# Reading a Charged and Greasy Surface: Lessons from a Minibinder

## The problem this site poses

Our target is a ribosomal protein eL8/eL30/eS12/Gadd45 domain-containing protein, from a family that includes RNA-binding ribosomal proteins. The site is chemically mixed. Acidic side chains sit beside a lysine, a few greasy side chains lie among glycines, and a serine-rich stretch offers exposed backbone. How does one small protein satisfy all of that at once?

Every structure and every binding change discussed here is a computed prediction, and no measurement has confirmed any of them.

Target sequence: MTKDKVLRLIGLAMKAGKVVSGEFSVEKCIKSGKAKLVIVAADASENTKKKFEDKCKFYNVPILIYSTKEDLGIALGKGLRSSMTLTEDGFKNAILKITEE

The binder is a 92-residue helical minibinder.

Starting design: DEEEIDKKEYGSLGGIKDGILDNAEFPNPSDKMSKKELKKAFKKLIKKLVKEFERLAEKQGFPKSSKAFKKIKKELKKSIKRYYRKILKLMN

A model of the two together, with the target as the first chain:
């Protein structure tokens, strides 16, 4: 089990059915208003980060650059993933509280 | 024909790599695979995703001969192998 509290919360959110992953699906959630917190791996390409940063700014969705594709993928049980979104405010609030001081 | 890696080309190819990985079905130990079967499945995955990367990158005009192309292709393979090793540790 990971020591990273954010990754543990992502795993719990996935089990609760409150995570969408995959570049296309995350973009769809951002546009539809269902995305509550987008997370992009810190080791994602600069183009991937810029794309999601620009979309999240346009649609007024919080975004976090966090972790790695490897660790996100393990937390989700999906393989290497550069992007994901929480779809529930409770998990968003819990994660942001941990990353903010 | 580039002597150093073009930042814009590297970023574009990195985006292609990230998209391919994001849409890929990775072998999962919960599929009741043995470690031997898992290794074989990851070797097939690497070959499949490298082929797709080459196809998409060339279609977008990035030649196989470029340093950025070669570097991102190497990074793709390395990332999948590292993920495989981490999954093996979790199976123990």
């Amino acid at each position: 089990m990971t020591k990273d509290k954010v990754l543990r919360l992502i795993g719990l959110a996935m089990k609760a059915g409150k995570v969408v992953s995959g570049e296309f699906s995350v973009e769809k959630c951002i546009k539809s208003g269902k995305a509550k917190l987008v997370i992009v791996a810190a080791d994602a390409s600069e183009n991937t980060k810029k794309k999601f940063e620009d979309k999240c700014k346009f649609y007024n969705v919080p975004i976090l650059i966090y972790s790695t594709k490897e660790d996100l993928g393990i937390a989700l049980g999906k393989g290497l993933r550069s992007s994901m979104t929480l779809t529930e405010d409770g998990f968003k609030n819990a994660i942001l509280k941990i990353t903010e001081e | 024909d580039e002597e150093e890696i073009d930042k814009k080309e590297y970023g574009s190819l990195g985006g292609i790599k990230d998209g391919i990985l994001d849409n890929a079905e990775f072998p999962n130990p919960s599929d009741k695979m043995s470690k031997k079967e898992l290794k074989k499945a990851f070797k097939k995955l690497i070959k499949k995703l490298v082929k797709e990367f080459e196809r998409l990158a060339e279609k977008q005009g990035f030649p196989k001969s470029s340093k950025a192309f070669k570097k991102i292709k190497k990074e793709l393979k390395k990332s999948i192998k590292r993920y495989y090793r981490k999954i093996l540790k979790l199976m123990n």

In the starting model, two binder helices and a loop do the work. On helix 1, Asp18 pairs with the target's Lys69 and hydrogen-bonds around Ser45 and Thr48, while Asp22 reaches Ser82 and Ser83. In the loop that follows, Phe26 covers the target's Gly79 and Leu80. On helix 3, Tyr83 packs nearby, and Lys86 faces the target's acidic pair, Glu70 and Asp71.

## Helix 3 and the acidic pair

The first variant carries one swap, Lys86→Arg. The lysine lies against the target's Glu70 and Ile74 and forms salt bridges with Glu70 and Asp71. What should a different positive side chain do here?

The swap is computed to be favorable, and the variant becomes the current lead. Arg86 keeps every one of those contacts, so the contact pattern alone doesn't explain the gain. A plausible inference is that arginine's broader charged group suits two neighboring acids.

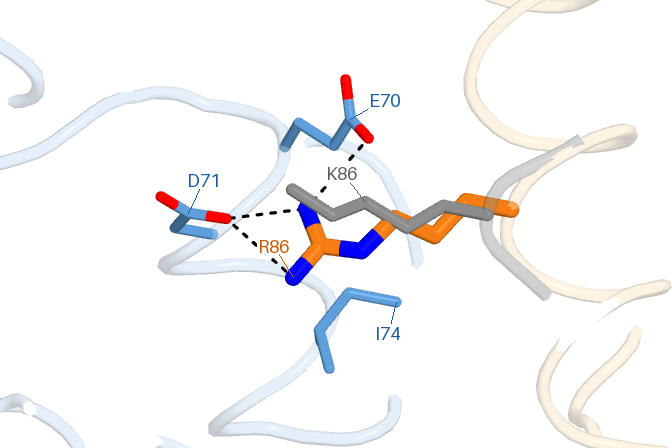
Close-up of Lys86→Arg near the target's Glu70, Asp71 and Ile74, with the old side chain gray, the new one orange and the target blue. Each close-up shows one of several predicted models, with close polar atoms joined by dashes; the text follows the consensus of the predictions, so the two can differ.

## Helix 1 and its approach to the target

The next variant combines Gly11→Asp, Gly19→Ser and Glu54→Lys. Gly11 makes a backbone hydrogen bond to the target's Asn47, Gly19 only grazes the target's Glu23, and Glu54, on helix 2, touches nothing on the target.

Together the three are computed to be favorable, and this variant takes over as the current lead. Asp11 gives up the hydrogen bond and makes only light contact around Ser45, Glu46 and Asn47. Ser19 gains a hydrogen bond to the target's Glu23, as its polar side chain allows. Lys54 still touches nothing. That new bond may help, but the swaps arrive together, so none can claim the credit.

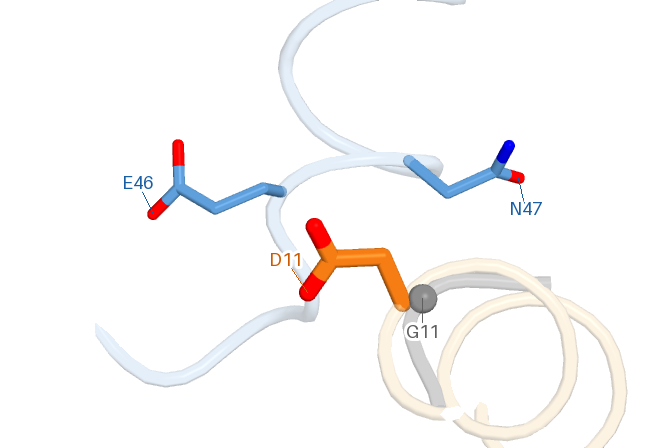
Close-up of Gly11→Asp beside the target's Glu46 and Asn47.

## The loop after helix 1, and positions facing away

Now take Ala24→Ser, Pro29→Ala and Ala41→Glu. Ala24 uses its backbone to hydrogen-bond the target's Arg81; the other two residues make no steady contact.

The result is computed to be neutral, and the lead stays put. Ser24 keeps the same backbone bond, which doesn't depend on the side chain. Small gains appear elsewhere, at Asp22 and Tyr83, without moving the prediction.

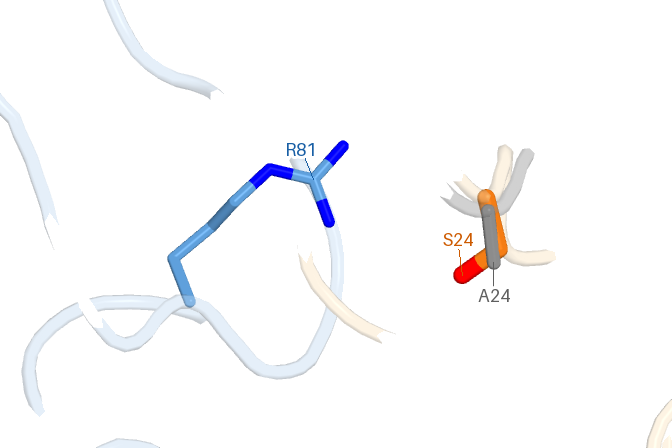
Close-up of Ala24→Ser beside the target's Arg81.

Ala24→Ser returns in the following variant, this time with Glu25→Asp and Ser65→Lys. Neither Glu25 nor Ser65 has a steady target contact in the lead.

Again the outcome is computed to be about neutral, so the lead is unchanged. The backbone bond at 24 persists, Asp25 merely brushes the target's Arg81, and Lys65 reaches nothing. Swaps with so little contact to alter would plausibly have little effect.

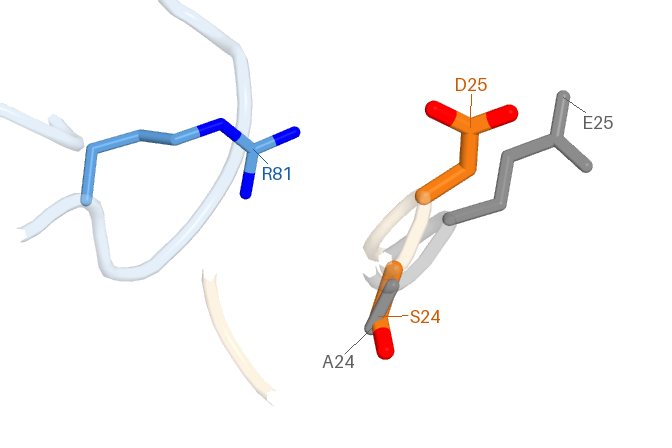
Close-up of Ala24→Ser and Glu25→Asp near the target's Arg81.

## The aromatic pair and its neighbors

Three contact residues change at once in the next variant: Phe26→Leu, Tyr83→Thr and Arg86→Asn. Phe26 packs on the target's Gly79 and Leu80. Tyr83 covers Ile74, Gly79 and Leu80, and its side chain hydrogen-bonds the backbone of Gly79. Arg86 holds the acidic pair.

This combination is computed to be strongly unfavorable, and the lead remains. Leu26 keeps only Gly79, Thr83 just grazes Leu80, and Asn86 retains a hydrogen bond to Glu70 but no salt bridge. Lost bulk and lost charge are the likely reasons, though their shares can't be separated.

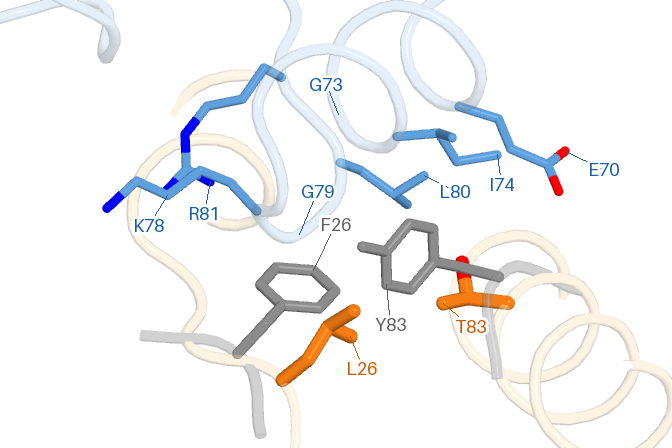
Close-up of Tyr83→Thr and Phe26→Leu among target residues including Ile74, Gly79 and Leu80.

Next come Gly15→Asn, Asp22→Gln and Phe26→Gln. Gly15 makes a backbone hydrogen bond to the target's Ser45. Asp22 packs around Gly22, Glu23, Arg81 and Ser82, with side-chain hydrogen bonds to Ser82, Ser83 and nearby backbone. Phe26 covers Gly79 and Leu80.

This too is computed to be strongly unfavorable; we keep the lead. Yet the modelled contacts look busy. Asn15 adds a hydrogen bond to Thr48, Gln22 still bonds to both serines, and Gln26 still packs on Gly79 and Leu80 while hydrogen-bonding Leu80's backbone. The contacts don't explain the drop, and they don't show which swap causes it. It's a useful warning that counting hydrogen bonds is not enough.

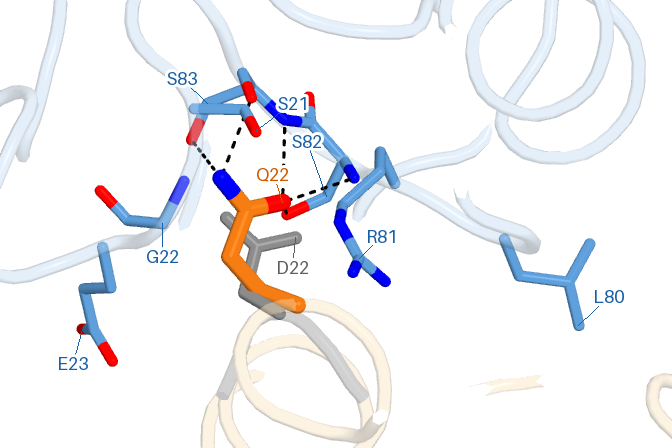
Close-up of Asp22→Gln among target residues including Glu23, Arg81, Ser82 and Ser83.

What does Glu25→Asp do by itself? In the lead, Glu25 has no steady target contact.

The swap is computed to be neutral, leaving the lead in place. Asp25 also makes no steady contact, and the charge is the same, so there is little reason to expect a shift.

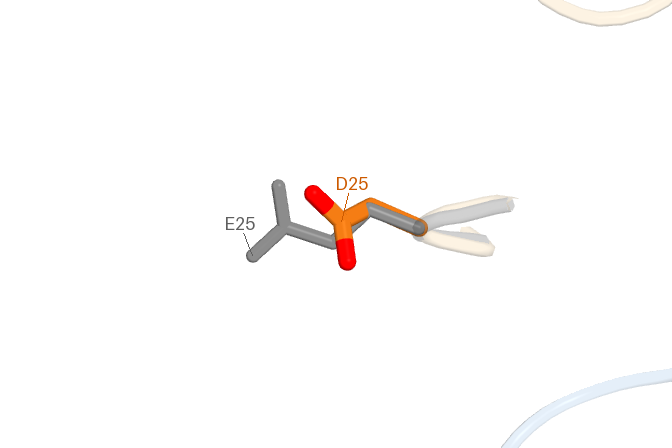
Close-up of Glu25→Asp, with no target residue close enough to be drawn.

## Helix 3, from its edge to its core

Moving along helix 3, one variant joins Ser79→Leu and Lys71→Ala with Ile5→Val near the binder's start. Ser79 lightly touches the target's Leu80; Ile5 and Lys71 touch nothing steadily.

The set is computed to be neutral, and the lead holds. Leu79 grazes both Lys69 and Leu80, and the binder's Ile87 now packs on the target's Ile74. These light greasy contacts bring no predicted gain.

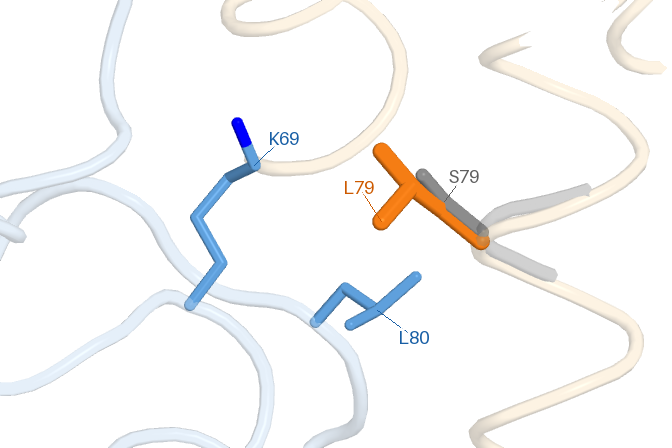
Close-up of Ser79→Leu near the target's Lys69 and Leu80.

Another variant makes Ile80→Val, Tyr83→Ile and Arg86→Met. Ile80 only brushes the target's Leu80, whereas Tyr83 and Arg86 make the packing, hydrogen-bonding and salt-bridge contacts already described.

The outcome is computed to be strongly unfavorable, and the lead stands. The model finds no reliable placement for this binder, so there are no new contacts to interpret. Isoleucine and methionine are greasy, but they can't replace tyrosine's polar group or arginine's charge, which may be what matters.

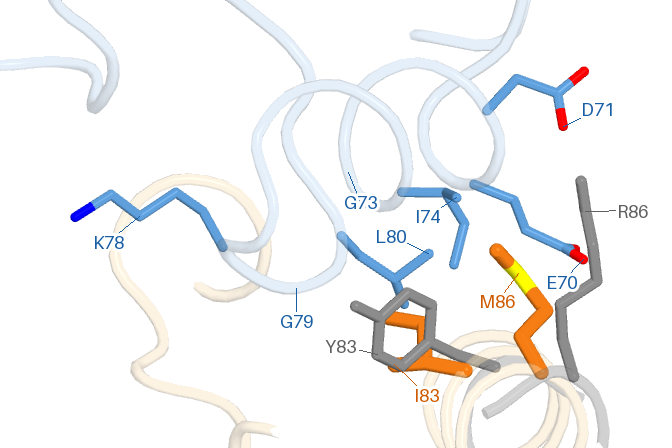
Close-up of Tyr83→Ile and Arg86→Met, laid onto the earlier design's pose, with target residues including Glu70, Asp71, Ile74 and Leu80.

Away from the interface, on helix 2, consider Leu38→Val. Leu38 has no steady target contact.

The swap is computed to be neutral, so the lead carries on. Val38 doesn't touch the target either, and it is still a greasy side chain, only smaller.

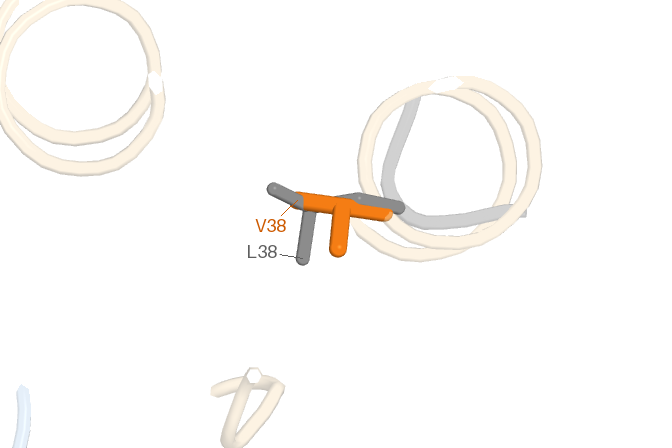
Close-up of Leu38→Val, with no target residue close enough to be drawn.

Back on helix 3, Lys78→Arg offers a comparison with position 86. This lysine, however, makes no steady target contact.

Here the exchange is computed to be neutral, and the lead is kept. Arg78 also finds no steady partner. The same swap presumably counts for less where no acidic partner is in reach.

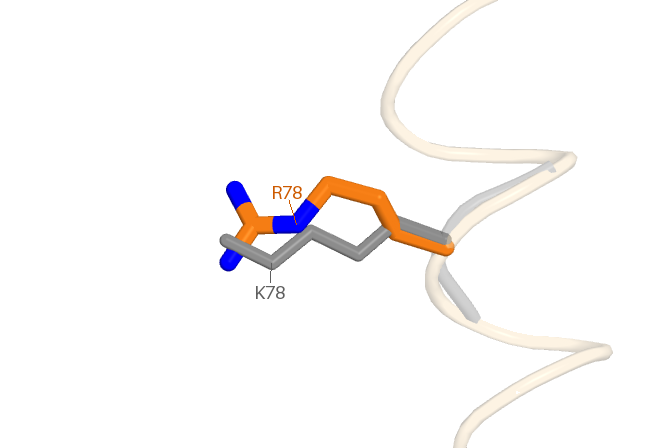
Close-up of Lys78→Arg, with no target residue close enough to be drawn.

## Both helices, tested together and apart

The following variant spans both contact helices with Leu21→Gln, Asp22→Leu and Arg86→Ile. Leu21 packs on the target's Leu80 and makes a backbone hydrogen bond to Arg81. Asp22 serves the serine stretch, and Arg86 the acidic pair.

It is computed to be strongly unfavorable, and the lead survives. Once more the binder has no trustworthy modelled position. The swaps put a polar group where a greasy one packs and remove two charges, a likely source of trouble that can't be pinned to one residue.

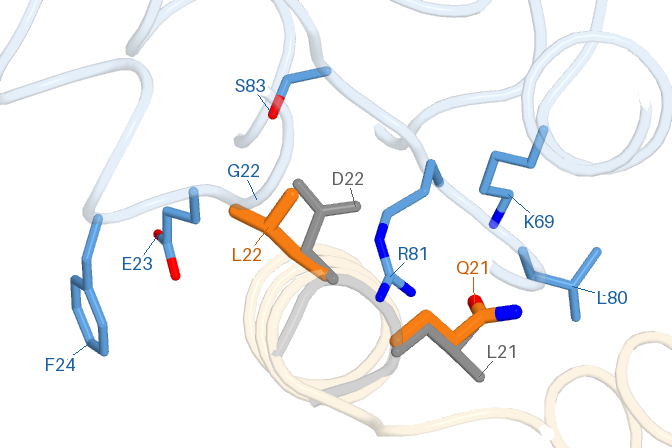
Close-up of Asp22→Leu and Leu21→Gln, laid onto the earlier design's pose, with target residues including Glu23, Leu80, Arg81 and Ser83.

Ala24→Ser, Glu25→Asp and Ser79→Leu now appear together. Their starting contacts are the backbone bond to Arg81, nothing steady, and a light touch on Leu80.

This variant is computed to be neutral, with no change of lead. Ser24 keeps its backbone bond, Asp25 stays clear, and Leu79 packs on the target's Lys69 and Leu80. More contact, evidently, need not mean stronger predicted binding.

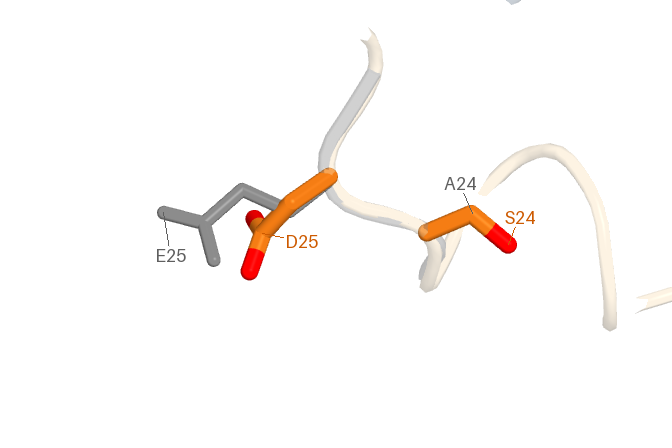
Close-up of Ala24→Ser and Glu25→Asp, with no target residue close enough to be drawn.

Ser79→Leu alone isolates that edge position, where serine barely meets the target's Leu80.

On its own, the swap is computed to be neutral, and the lead doesn't move. Leu79 again packs on Lys69 and Leu80. Perhaps this edge is too exposed for added grease to pay.

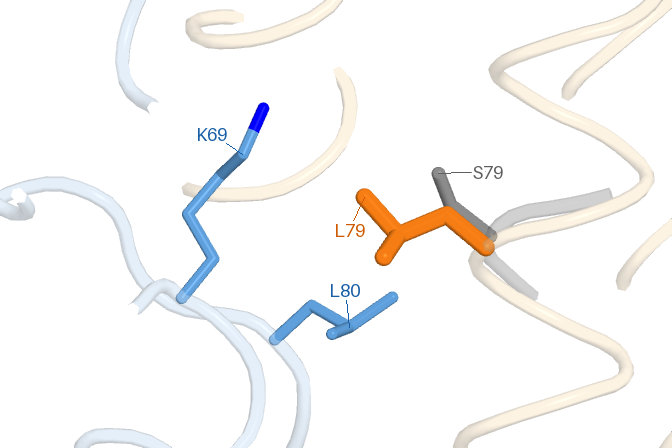
Close-up of Ser79→Leu beside the target's Lys69 and Leu80.

A single swap, Tyr83→Asp, puts the central tyrosine to the test. Tyr83 packs on the target's Ile74, Gly79 and Leu80 and hydrogen-bonds Gly79's backbone.

By itself, this swap is computed to be strongly unfavorable, so the lead is retained. The model no longer places the binder with confidence. Aspartate is small and charged, a poor match for a greasy patch with Glu70 close by.

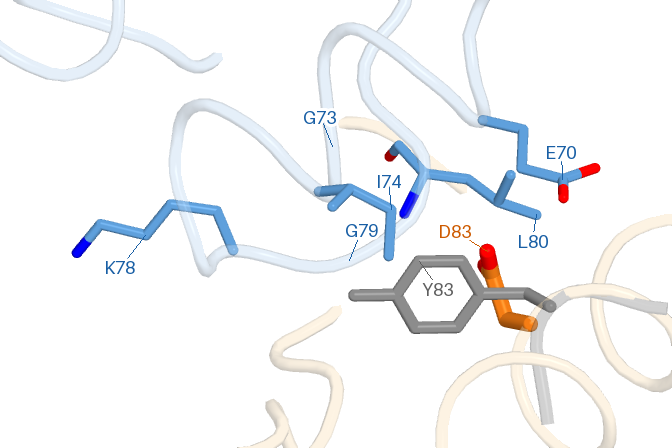
Close-up of Tyr83→Asp, laid onto the earlier design's pose, with target residues including Glu70, Ile74, Gly79 and Leu80.

On helix 1, Asn23→Tyr changes a residue that packs on the target's Phe24.

The swap is computed to be neutral, and the lead is not replaced. Tyr23 still packs on Phe24 and adds the target's Glu23. An aromatic ring can evidently fit here without improving the prediction.

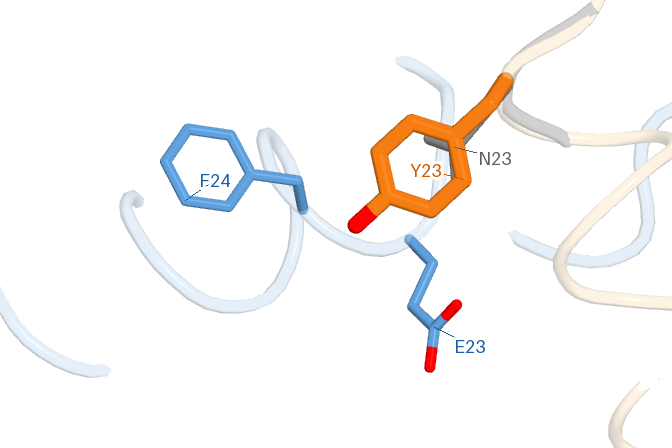
Close-up of Asn23→Tyr near the target's Glu23 and Phe24.

## What this target wants from a binder

The best design is therefore the lead carrying Lys86→Arg, Gly11→Asp, Gly19→Ser and Glu54→Lys. It is computed to be far more favorable than the starting design.

Final design: DEEEIDKKEYDSLGGIKDSILDNAEFPNPSDKMSKKELKKAFKKLIKKLVKEFKRLAEKQGFPKSSKAFKKIKKELKKSIKRYYRRILKLMN

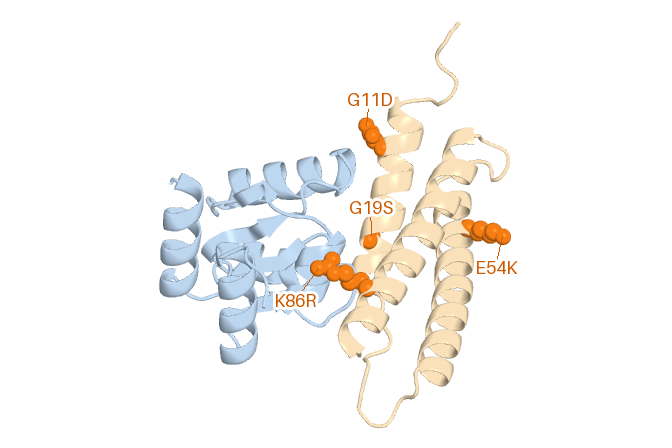
The whole final complex, with the target pale blue, the binder pale orange and the side chains that differ from the start shown as orange spheres.

The predictions favor a large aromatic side chain with a polar group at position 83, facing the target's Ile74, Gly79 and Leu80. This is the best-supported lesson, because Tyr83→Asp fails alone, and threonine and isoleucine fail in combinations. At position 86, they favor a positive charge facing Glu70 and Asp71, with arginine ahead of lysine. Asparagine, methionine and isoleucine there all appear in losing sets, though never alone.

On helix 1 and its loop, the safer course is to keep Leu21 against the target's Leu80, Asp22 at the serine stretch, and Phe26 over Gly79 and Leu80. Changes at these positions occur only in losing combinations, so their individual weight remains uncertain. Asp18, with its salt bridge to the target's Lys69, is never varied; keeping it is sensible but untested.

Positions 23, 24, 25 and 79 tolerate the swaps tried, as do 38 and 78, which sit away from the target. What the predictions warn against is giving up the aromatic at 83, changing several core contacts at once, or trusting extra contacts as proof of a better binder.